# Nanobody mutations against ferrous iron transport protein A

Target, ferrous iron transport protein A: MAPSLNKIPIGQVCRIKEVTASGILRRRLLDLGFVPGGSVFIVRRAPLGDPTAYLVRGALIALREEEAATIDCRVKEEEDAFC

Starting nanobody, numbered sequentially along the chain: QVQLQESGGGLVQAGSSLRLACAATGSISGIIVMGWYRQAPGKQRGMVAIIINNGETVYADSVKGRFTISRDNAKNTVYLQMNSLKPEDTATYYCHALVTIRRDGELDDDEYWGQGTQVTVSS

Backbone model:
């Protein structure tokens, strides 16, 4: 299974595979730039571990764990072939 | 295209300080994050410190209070001041830049890495 965004470590870039949220949350996430094929950088977690700040389209966006869990993504750098 | 060049590594005694520098050249207008990562032999690369274009900084817990990241915008250079160095800080330190590029209405983020500079802290 592709991991959800909330499980990606700080300091990594992932590429969004799918957004499984529905309704208003889905629309908001897509409008902010959490779209299939898009990139997200995991910046930091709050002291209690939630919410997490993400960088998308150059903007810093905080998502709570349940929101980030609706975003499936893949850390592409872990699968790069050496060239 | 962005090129990153690290400098400032070396062999020092525990308790010493070092300052790393990373100069960015090329198509640098889209850089949104610069930072330092480190990797010891046999370990995964981990984030040490990052600085965002809004000036905000983030540090790994293991270096908080000892390391300081800063940026000189005129030189497009990011520095890592490393104080109170410990043997566990021994690693190759890599500069990283995240660049957002928009062309033809499409947006993507590219990552750029330096070649790495060795920091060795002996007891």
């Amino acid at each position: 299974m592709a991991p959800s965004l909330n499980k990606i470590p700080i300091g990594q870039v992932c590429r969004i595979k799918e957004v499984t949220a529905s309704g208003i949350l889905r629309r908001r996430l897509l409008d902010l730039g959490f779209v299939p094929g898009g990139s997200v950088f995991i910046v930091r977690r709050a002291p209690l571990g939630d919410p997490t700040a993400y960088l998308v389209r150059g903007a810093l966006i905080a998502l709570r764990e349940e929101e980030a869990a609706t975003i499936d993504c893949r850390v592409k750098e872990e699968e790069d072939a050496f060239c | 295209q962005v090129q990153l060049q690290e400098s400032g590594g070396g062999l020092v005694q525990a308790g010493s300080s070092l300052r790393l520098a990373c100069a960015a050249t090329g198509s640098i207008s889209g850089i949104i994050v610069m930072g330092w990562y480190r990797q010891a032999p046999g370990k995964q690369r981990g984030m040490v410190a990052i600085i965002i274009n809004n000036g905000e900084t983030v540090y790994a817990d293991s270096v908080k209070g000892r390391f300081t990241i800063s940026r000189d915008n005129a030189k497009n250079t990011v520095y890592l001041q490393m104080n109170s160095l410990k043997p566990e800080d021994t690693a190759t330190y890599y500069c990283h830049a995240l660049v957002t590029i928009r062309r033809d209405g499409e947006l993507d983020d590219d990552e750029y890495w330096g070649q790495g500079t060795q920091v060795t802290v002996s007891s």

All structures and binding outcomes here are computed predictions, and none comes from an assay.

## p.Ile52Gly + p.Leu98Tyr

With p.Ile52Gly + p.Leu98Tyr in place, predicted binding falls relative to the starting design. Originally, Ile52 in CDR2 rests against target Val43, and Leu98 in CDR3 covers target Val13 and Phe41, all strand residues. The mutant removes one hydrophobic side chain and enlarges the other, but it has no reliable pose to show which matters. The starting design remains the current lead.

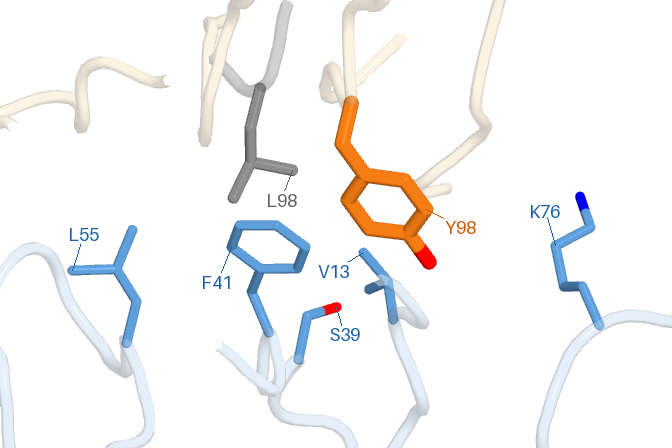
The p.Leu98Tyr site near target Val13, Phe41 and Leu55, with the old side chain gray, the new one orange and target residues blue. Each close-up shows one of several predicted models, with close polar atoms joined by dashes; only those that persist from model to model count as bonds in the text.

## p.Ile32Ser

The likely effect of p.Ile32Ser is that binding gets neither stronger nor weaker. Ile32 in CDR1 lies against target Leu55, which the smaller, polar serine only grazes. This hydrophobic contact therefore seems to contribute little, and the current lead keeps Ile32.

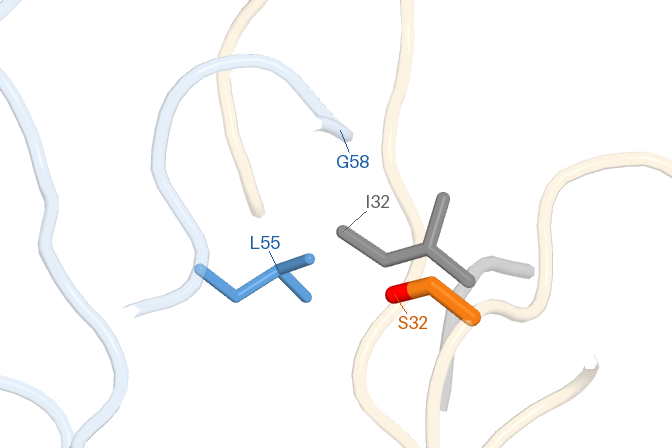
The p.Ile32Ser site with target Leu55 and Gly58.

## p.Glu56Ser + p.Asp109Lys

Binding is evaluated for p.Glu56Ser + p.Asp109Lys, which is predicted to hurt it severely. In the current lead, Glu56 in CDR2 forms a salt bridge with target Arg44, and Asp109 in CDR3 sits against target Ser39. Serine cannot supply the bridge's negative charge, and lysine reverses the charge at 109. Either could be responsible, since the mutant cannot be placed with confidence. Neither is kept.

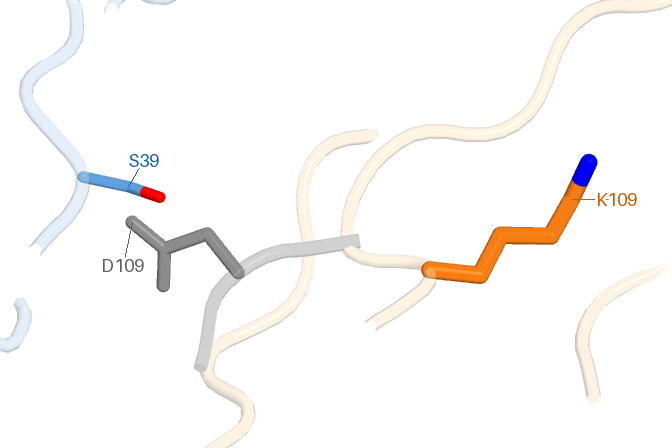
The p.Asp109Lys site beside target Ser39, with the mutant laid onto the earlier design's pose.

## p.Leu98Lys + p.Asp108Glu

With p.Leu98Lys + p.Asp108Glu in place, modelled binding falls. Lysine puts a charge where Leu98 meets the nonpolar target residues Val13 and Phe41. Glutamate preserves the charge of CDR3 Asp108, which pairs with target Arg15, but extends its reach. Both a buried charge and a displaced salt bridge are plausible costs, though the pose is too uncertain to tell. Both mutations are dropped.

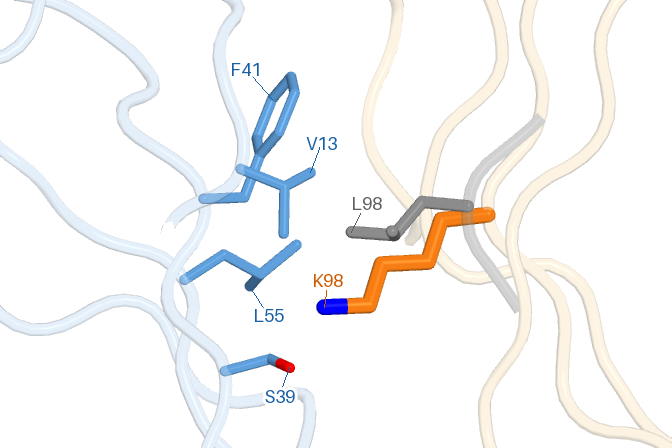
The p.Leu98Lys site near target Val13 and Phe41, with the mutant superposed on the earlier design's pose.

## p.Glu56Gly

The likely effect of p.Glu56Gly is that binding gets much weaker. Glycine removes the side chain that pairs with target Arg44, and no dependable pose emerges. This single mutation suggests that Glu56 anchors CDR2, although added backbone flexibility may also contribute. The current lead retains the glutamate.

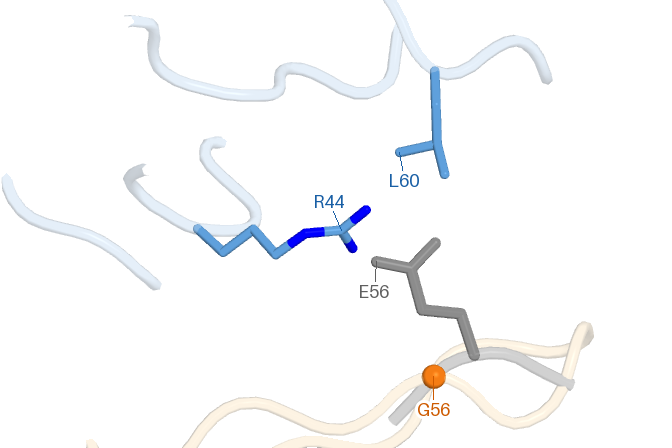
The p.Glu56Gly site with target Arg44 and Leu60.

## p.Leu107Pro

Binding is evaluated for p.Leu107Pro, which neither helps nor hurts it in the prediction. Leu107 in CDR3 has no persistent partner on the target, whereas proline leans against Arg57 in a target loop. The position appears to tolerate a rigid ring, but the added contact brings no evident benefit and the mutation is not adopted.

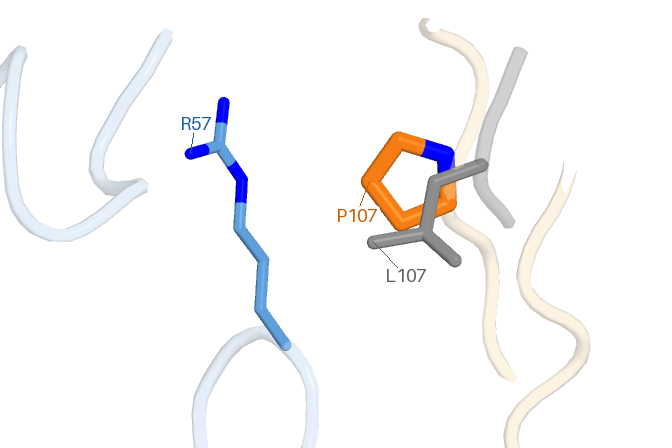
The p.Leu107Pro site beside target Arg57.

## p.Glu56Gly + p.Leu98Asn

With p.Glu56Gly + p.Leu98Asn in place, predicted binding falls sharply. The mutant lacks the acidic partner for target Arg44 and offers a polar amide to target Val13 and Phe41. Its pose is unresolved. Because p.Glu56Gly alone already produces a large predicted loss, little can be concluded about Asn98. The starting design is still the current lead.

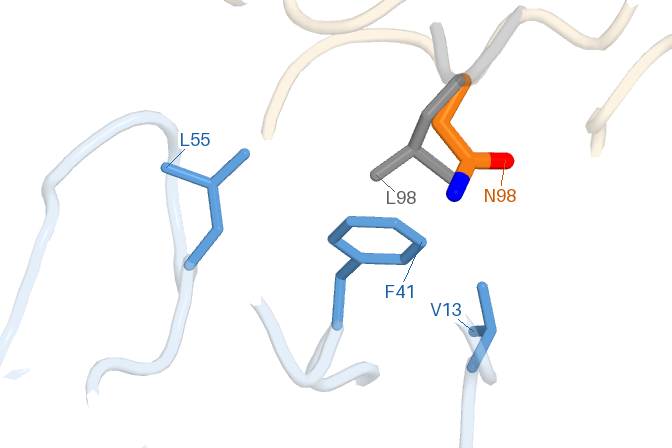
The p.Leu98Asn site near target Val13, Phe41 and Leu55, with the mutant overlaid on the earlier design's pose.

## p.Leu98Tyr

The likely effect of p.Leu98Tyr alone is that binding gets stronger. Tyrosine keeps the contacts with target Val13 and Phe41, and its broad aromatic ring probably covers them better than leucine does. Elsewhere, framework Met47 meets target Gly11, CDR3 His96 meets target Phe41, and CDR3 Asp110 gains a salt bridge with target Lys76.

This mutant becomes the current lead. It also points to p.Ile52Gly as the liability in the first mutant, presumably through lost packing against target Val43.

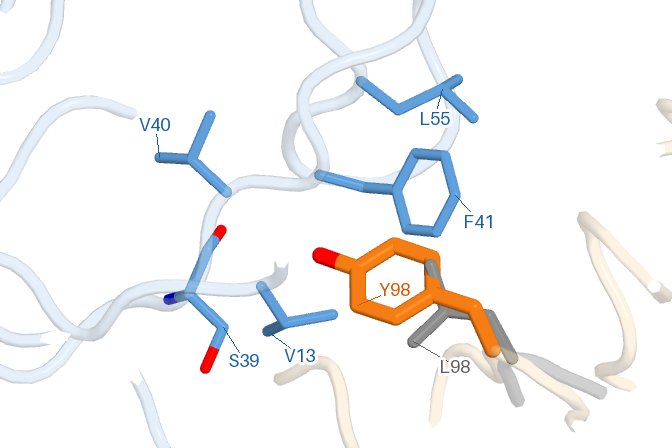
The p.Leu98Tyr site with target Val13, Ser39, Val40, Phe41 and Leu55.

## p.Asp110Glu

Binding is evaluated for p.Asp110Glu, which is predicted to leave it about the same. The longer glutamate fails to hold the salt bridge with target Lys76, and binder His96 loses its contact with target Phe41. Neither interaction, as modelled, seems essential. The current lead keeps Asp110.

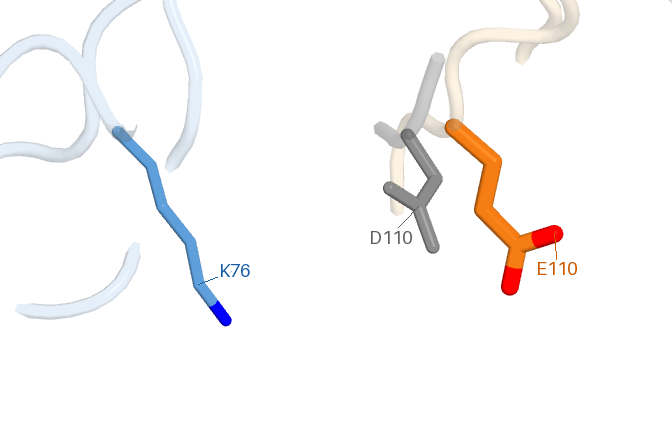
The p.Asp110Glu site with target Lys76.

## p.His96Val

With p.His96Val in place, computed binding falls steeply. His96, at the base of CDR3, lies against target Phe41, while the valine mutant has no trustworthy pose. That contact disappears in the preceding mutant without evident cost, so it does not explain the result by itself. The flat, polar ring may support the loop in a way that branched valine cannot. His96 stays.

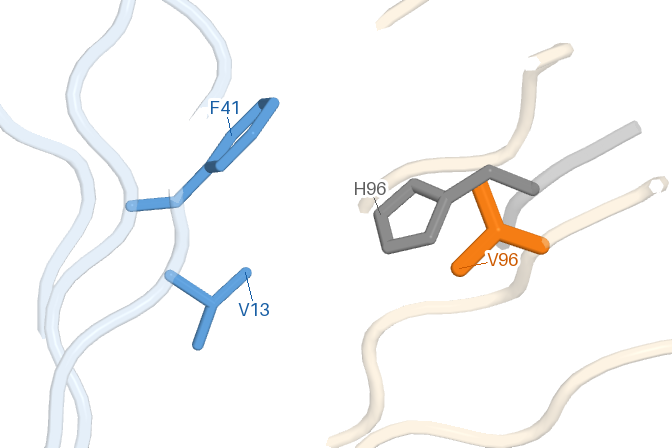
The p.His96Val site with target Val13 and Phe41.

## p.Tyr98His + p.Glu111Asp

The likely effect of p.Tyr98His + p.Glu111Asp is that binding gets weaker. His98 still reaches target Val13 and Phe41, but with a smaller, more polar ring. In CDR3, Glu111 rests on target Val13, whereas the shorter aspartate only brushes target Val13 and Lys76.

Binder Ile50 and Thr100 gain contacts with target Val43 and Arg57, respectively, and the bridge from Asp110 to target Lys76 disappears. Thinner coverage of Val13 could explain the decline, but the two mutations cannot be separated. Neither is carried forward.

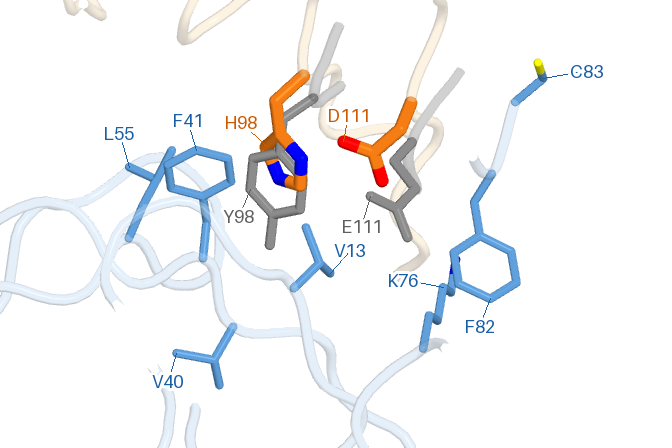
The p.Tyr98His + p.Glu111Asp sites with nearby target residues, including Val13, Phe41 and Lys76.

## p.Ile52Leu + p.Glu106Arg

Binding is evaluated for p.Ile52Leu + p.Glu106Arg, which is predicted to help it. Leucine maintains the hydrophobic contact with target Val43 using a differently branched side chain. Position 106 in CDR3 has no stable target contact as either glutamate or arginine, and Asp110 loses its bridge to target Lys76.

The contacts do not account for the gain, which could reflect a better fit at 52 or an indirect effect of charge at 106. Both mutations join Tyr98 in the current lead.

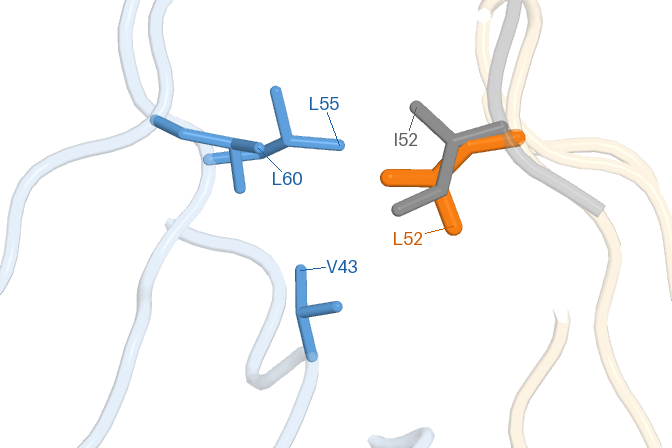
The p.Ile52Leu site with target Val43, Leu55 and Leu60.

## p.Tyr98Asp

With p.Tyr98Asp in place, predicted binding falls substantially. A short, charged side chain replaces the ring that covers target Val13 and Phe41, and the complex can no longer be modelled with confidence. Aspartate probably leaves this patch poorly covered and is costly to remove from water. Tyr98 is retained.

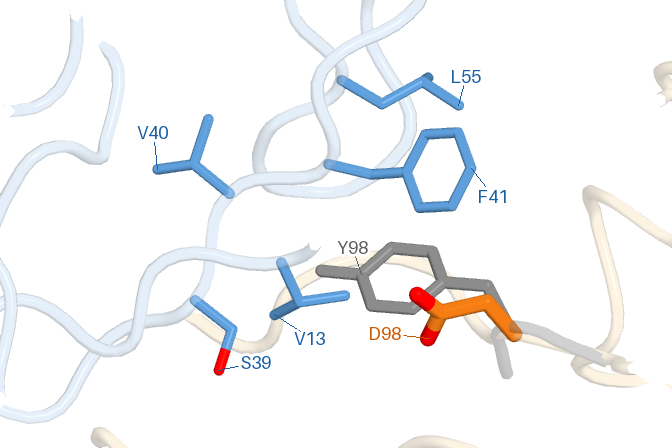
The p.Tyr98Asp site near target Val13 and Phe41, with the mutant placed on the earlier design's pose.

## p.His96Val alongside Leu52 and Arg106

The likely effect of p.His96Val in this background is that binding gets much weaker. Here His96 makes only marginal contact with target Phe41, yet valine again leaves the pose undetermined. The repeated result fits a role in shaping CDR3, although that remains an inference. The current lead is unchanged.

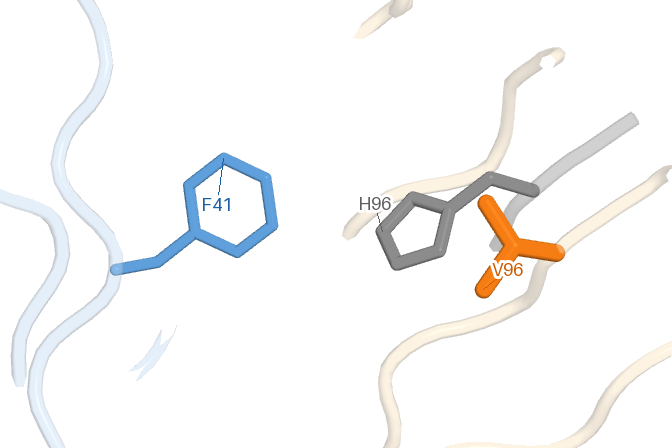
The p.His96Val site beside target Phe41.

## p.Glu56Leu + p.Asp110Asn

Binding is evaluated for p.Glu56Leu + p.Asp110Asn, which is predicted to hurt it. Glu56 both lies along target Arg44 and pairs with its charge, while leucine preserves only the packing. Asp110 just skims target Arg15, and asparagine has no lasting contact. Binder Tyr98 additionally reaches target Leu55.

Loss of the Arg44 salt bridge would agree with the other mutants at 56, although a contribution from Asn110 cannot be excluded. Both mutations are discarded.

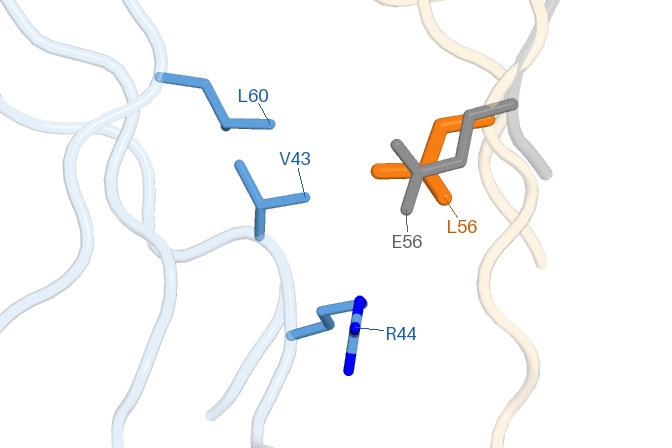
The p.Glu56Leu site with target Val43, Arg44 and Leu60.

## p.Tyr98Leu + p.Asp109Asn

With p.Tyr98Leu + p.Asp109Asn in place, modelled binding stays roughly level. Leu98 keeps target Phe41 but loses target Val13. Whereas Asp109 simply rests against target Ser39, Asn109 hydrogen-bonds to its side chain and backbone and to the backbone of target Leu55.

Binder Asp108 also hydrogen-bonds to target Ser39 and recovers the salt bridge with target Arg15, which the current lead lacks. These polar gains may offset the loss of the tyrosine ring. The pair is not adopted.

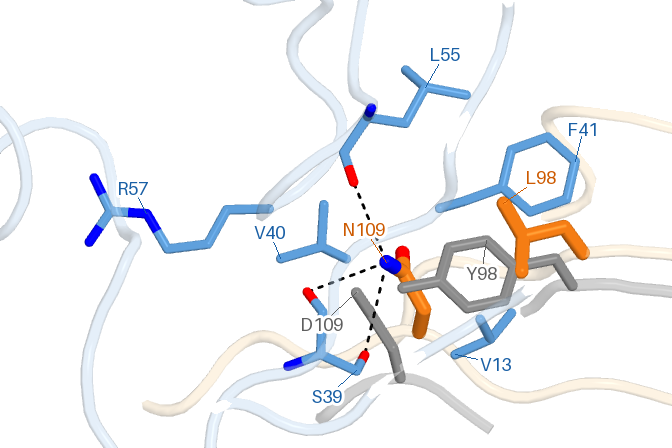
The p.Tyr98Leu + p.Asp109Asn sites with nearby target residues, including Val13, Ser39, Phe41 and Leu55.

## p.Asp109Gly

The likely effect of p.Asp109Gly is that binding gets stronger. In place of the aspartate's contact with target Ser39, the glycine backbone hydrogen-bonds to target Arg15 and Ser39. Binder Tyr98 gains a hydrogen bond to Ser39, and binder Asp108 regains its bridge to Arg15.

Removing the side chain probably lets CDR3 settle closer to the target strands. That appears to outweigh the potentially repulsive approach of binder Arg103 to target Arg15. The mutation is kept.

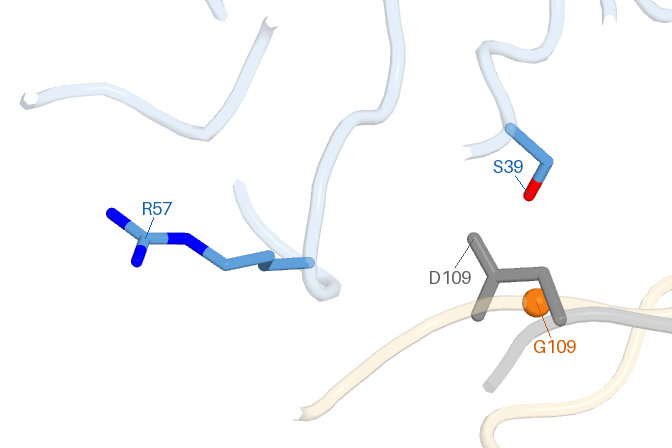
The p.Asp109Gly site with target Ser39 and Arg57.

## Final design and target preferences

The best design overall carries p.Ile52Leu + p.Leu98Tyr + p.Glu106Arg + p.Asp109Gly. It has a confidently modelled interface and is predicted to bind far better than the starting nanobody.

Final sequence: QVQLQESGGGLVQAGSSLRLACAATGSISGIIVMGWYRQAPGKQRGMVAIILNNGETVYADSVKGRFTISRDNAKNTVYLQMNSLKPEDTATYYCHAYVTIRRDGRLDGDEYWGQGTQVTVSS

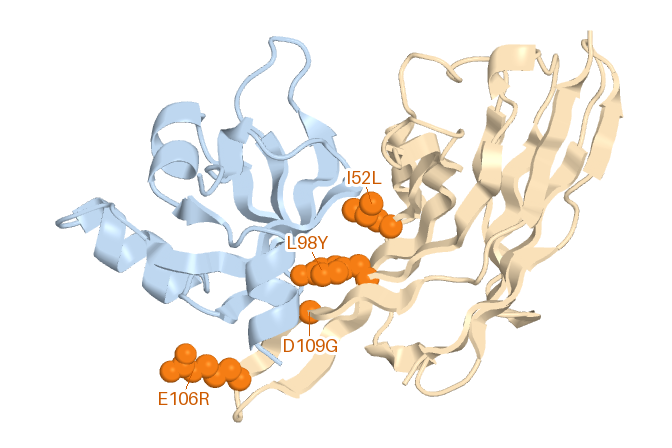
The final complex, with the target pale blue, the binder pale orange and side chains that differ from the start shown as orange spheres.

The predictions favor broad coverage of the target's nonpolar strand surface. Tyrosine at binder position 98 suits target Val13 and Phe41, supported by binder Val33, Ile50 and His96 around Phe41 and by Glu111 against Val13. A hydrophobic side chain at 52 suits target Val43, with the final leucine also reaching target Leu60. Framework Tyr37 and Met47 extend the interface to target Gly11, though neither is tested by mutation.

Around this core, the predictions favor an acidic residue at 56 for target Arg44, and glycine at 109, which allows backbone hydrogen bonds while Asp108 engages target Arg15 and Ser39. The individual replacements at 32, 107 and 110 make little predicted difference, and the separate value of Arg106 is unknown.

The predictions argue most clearly against glycine at 56, valine at 96 and aspartate at 98. Evidence from paired mutations also cautions against removing the side chain at 52, placing lysine at 98 or substituting other uncharged residues for Glu56.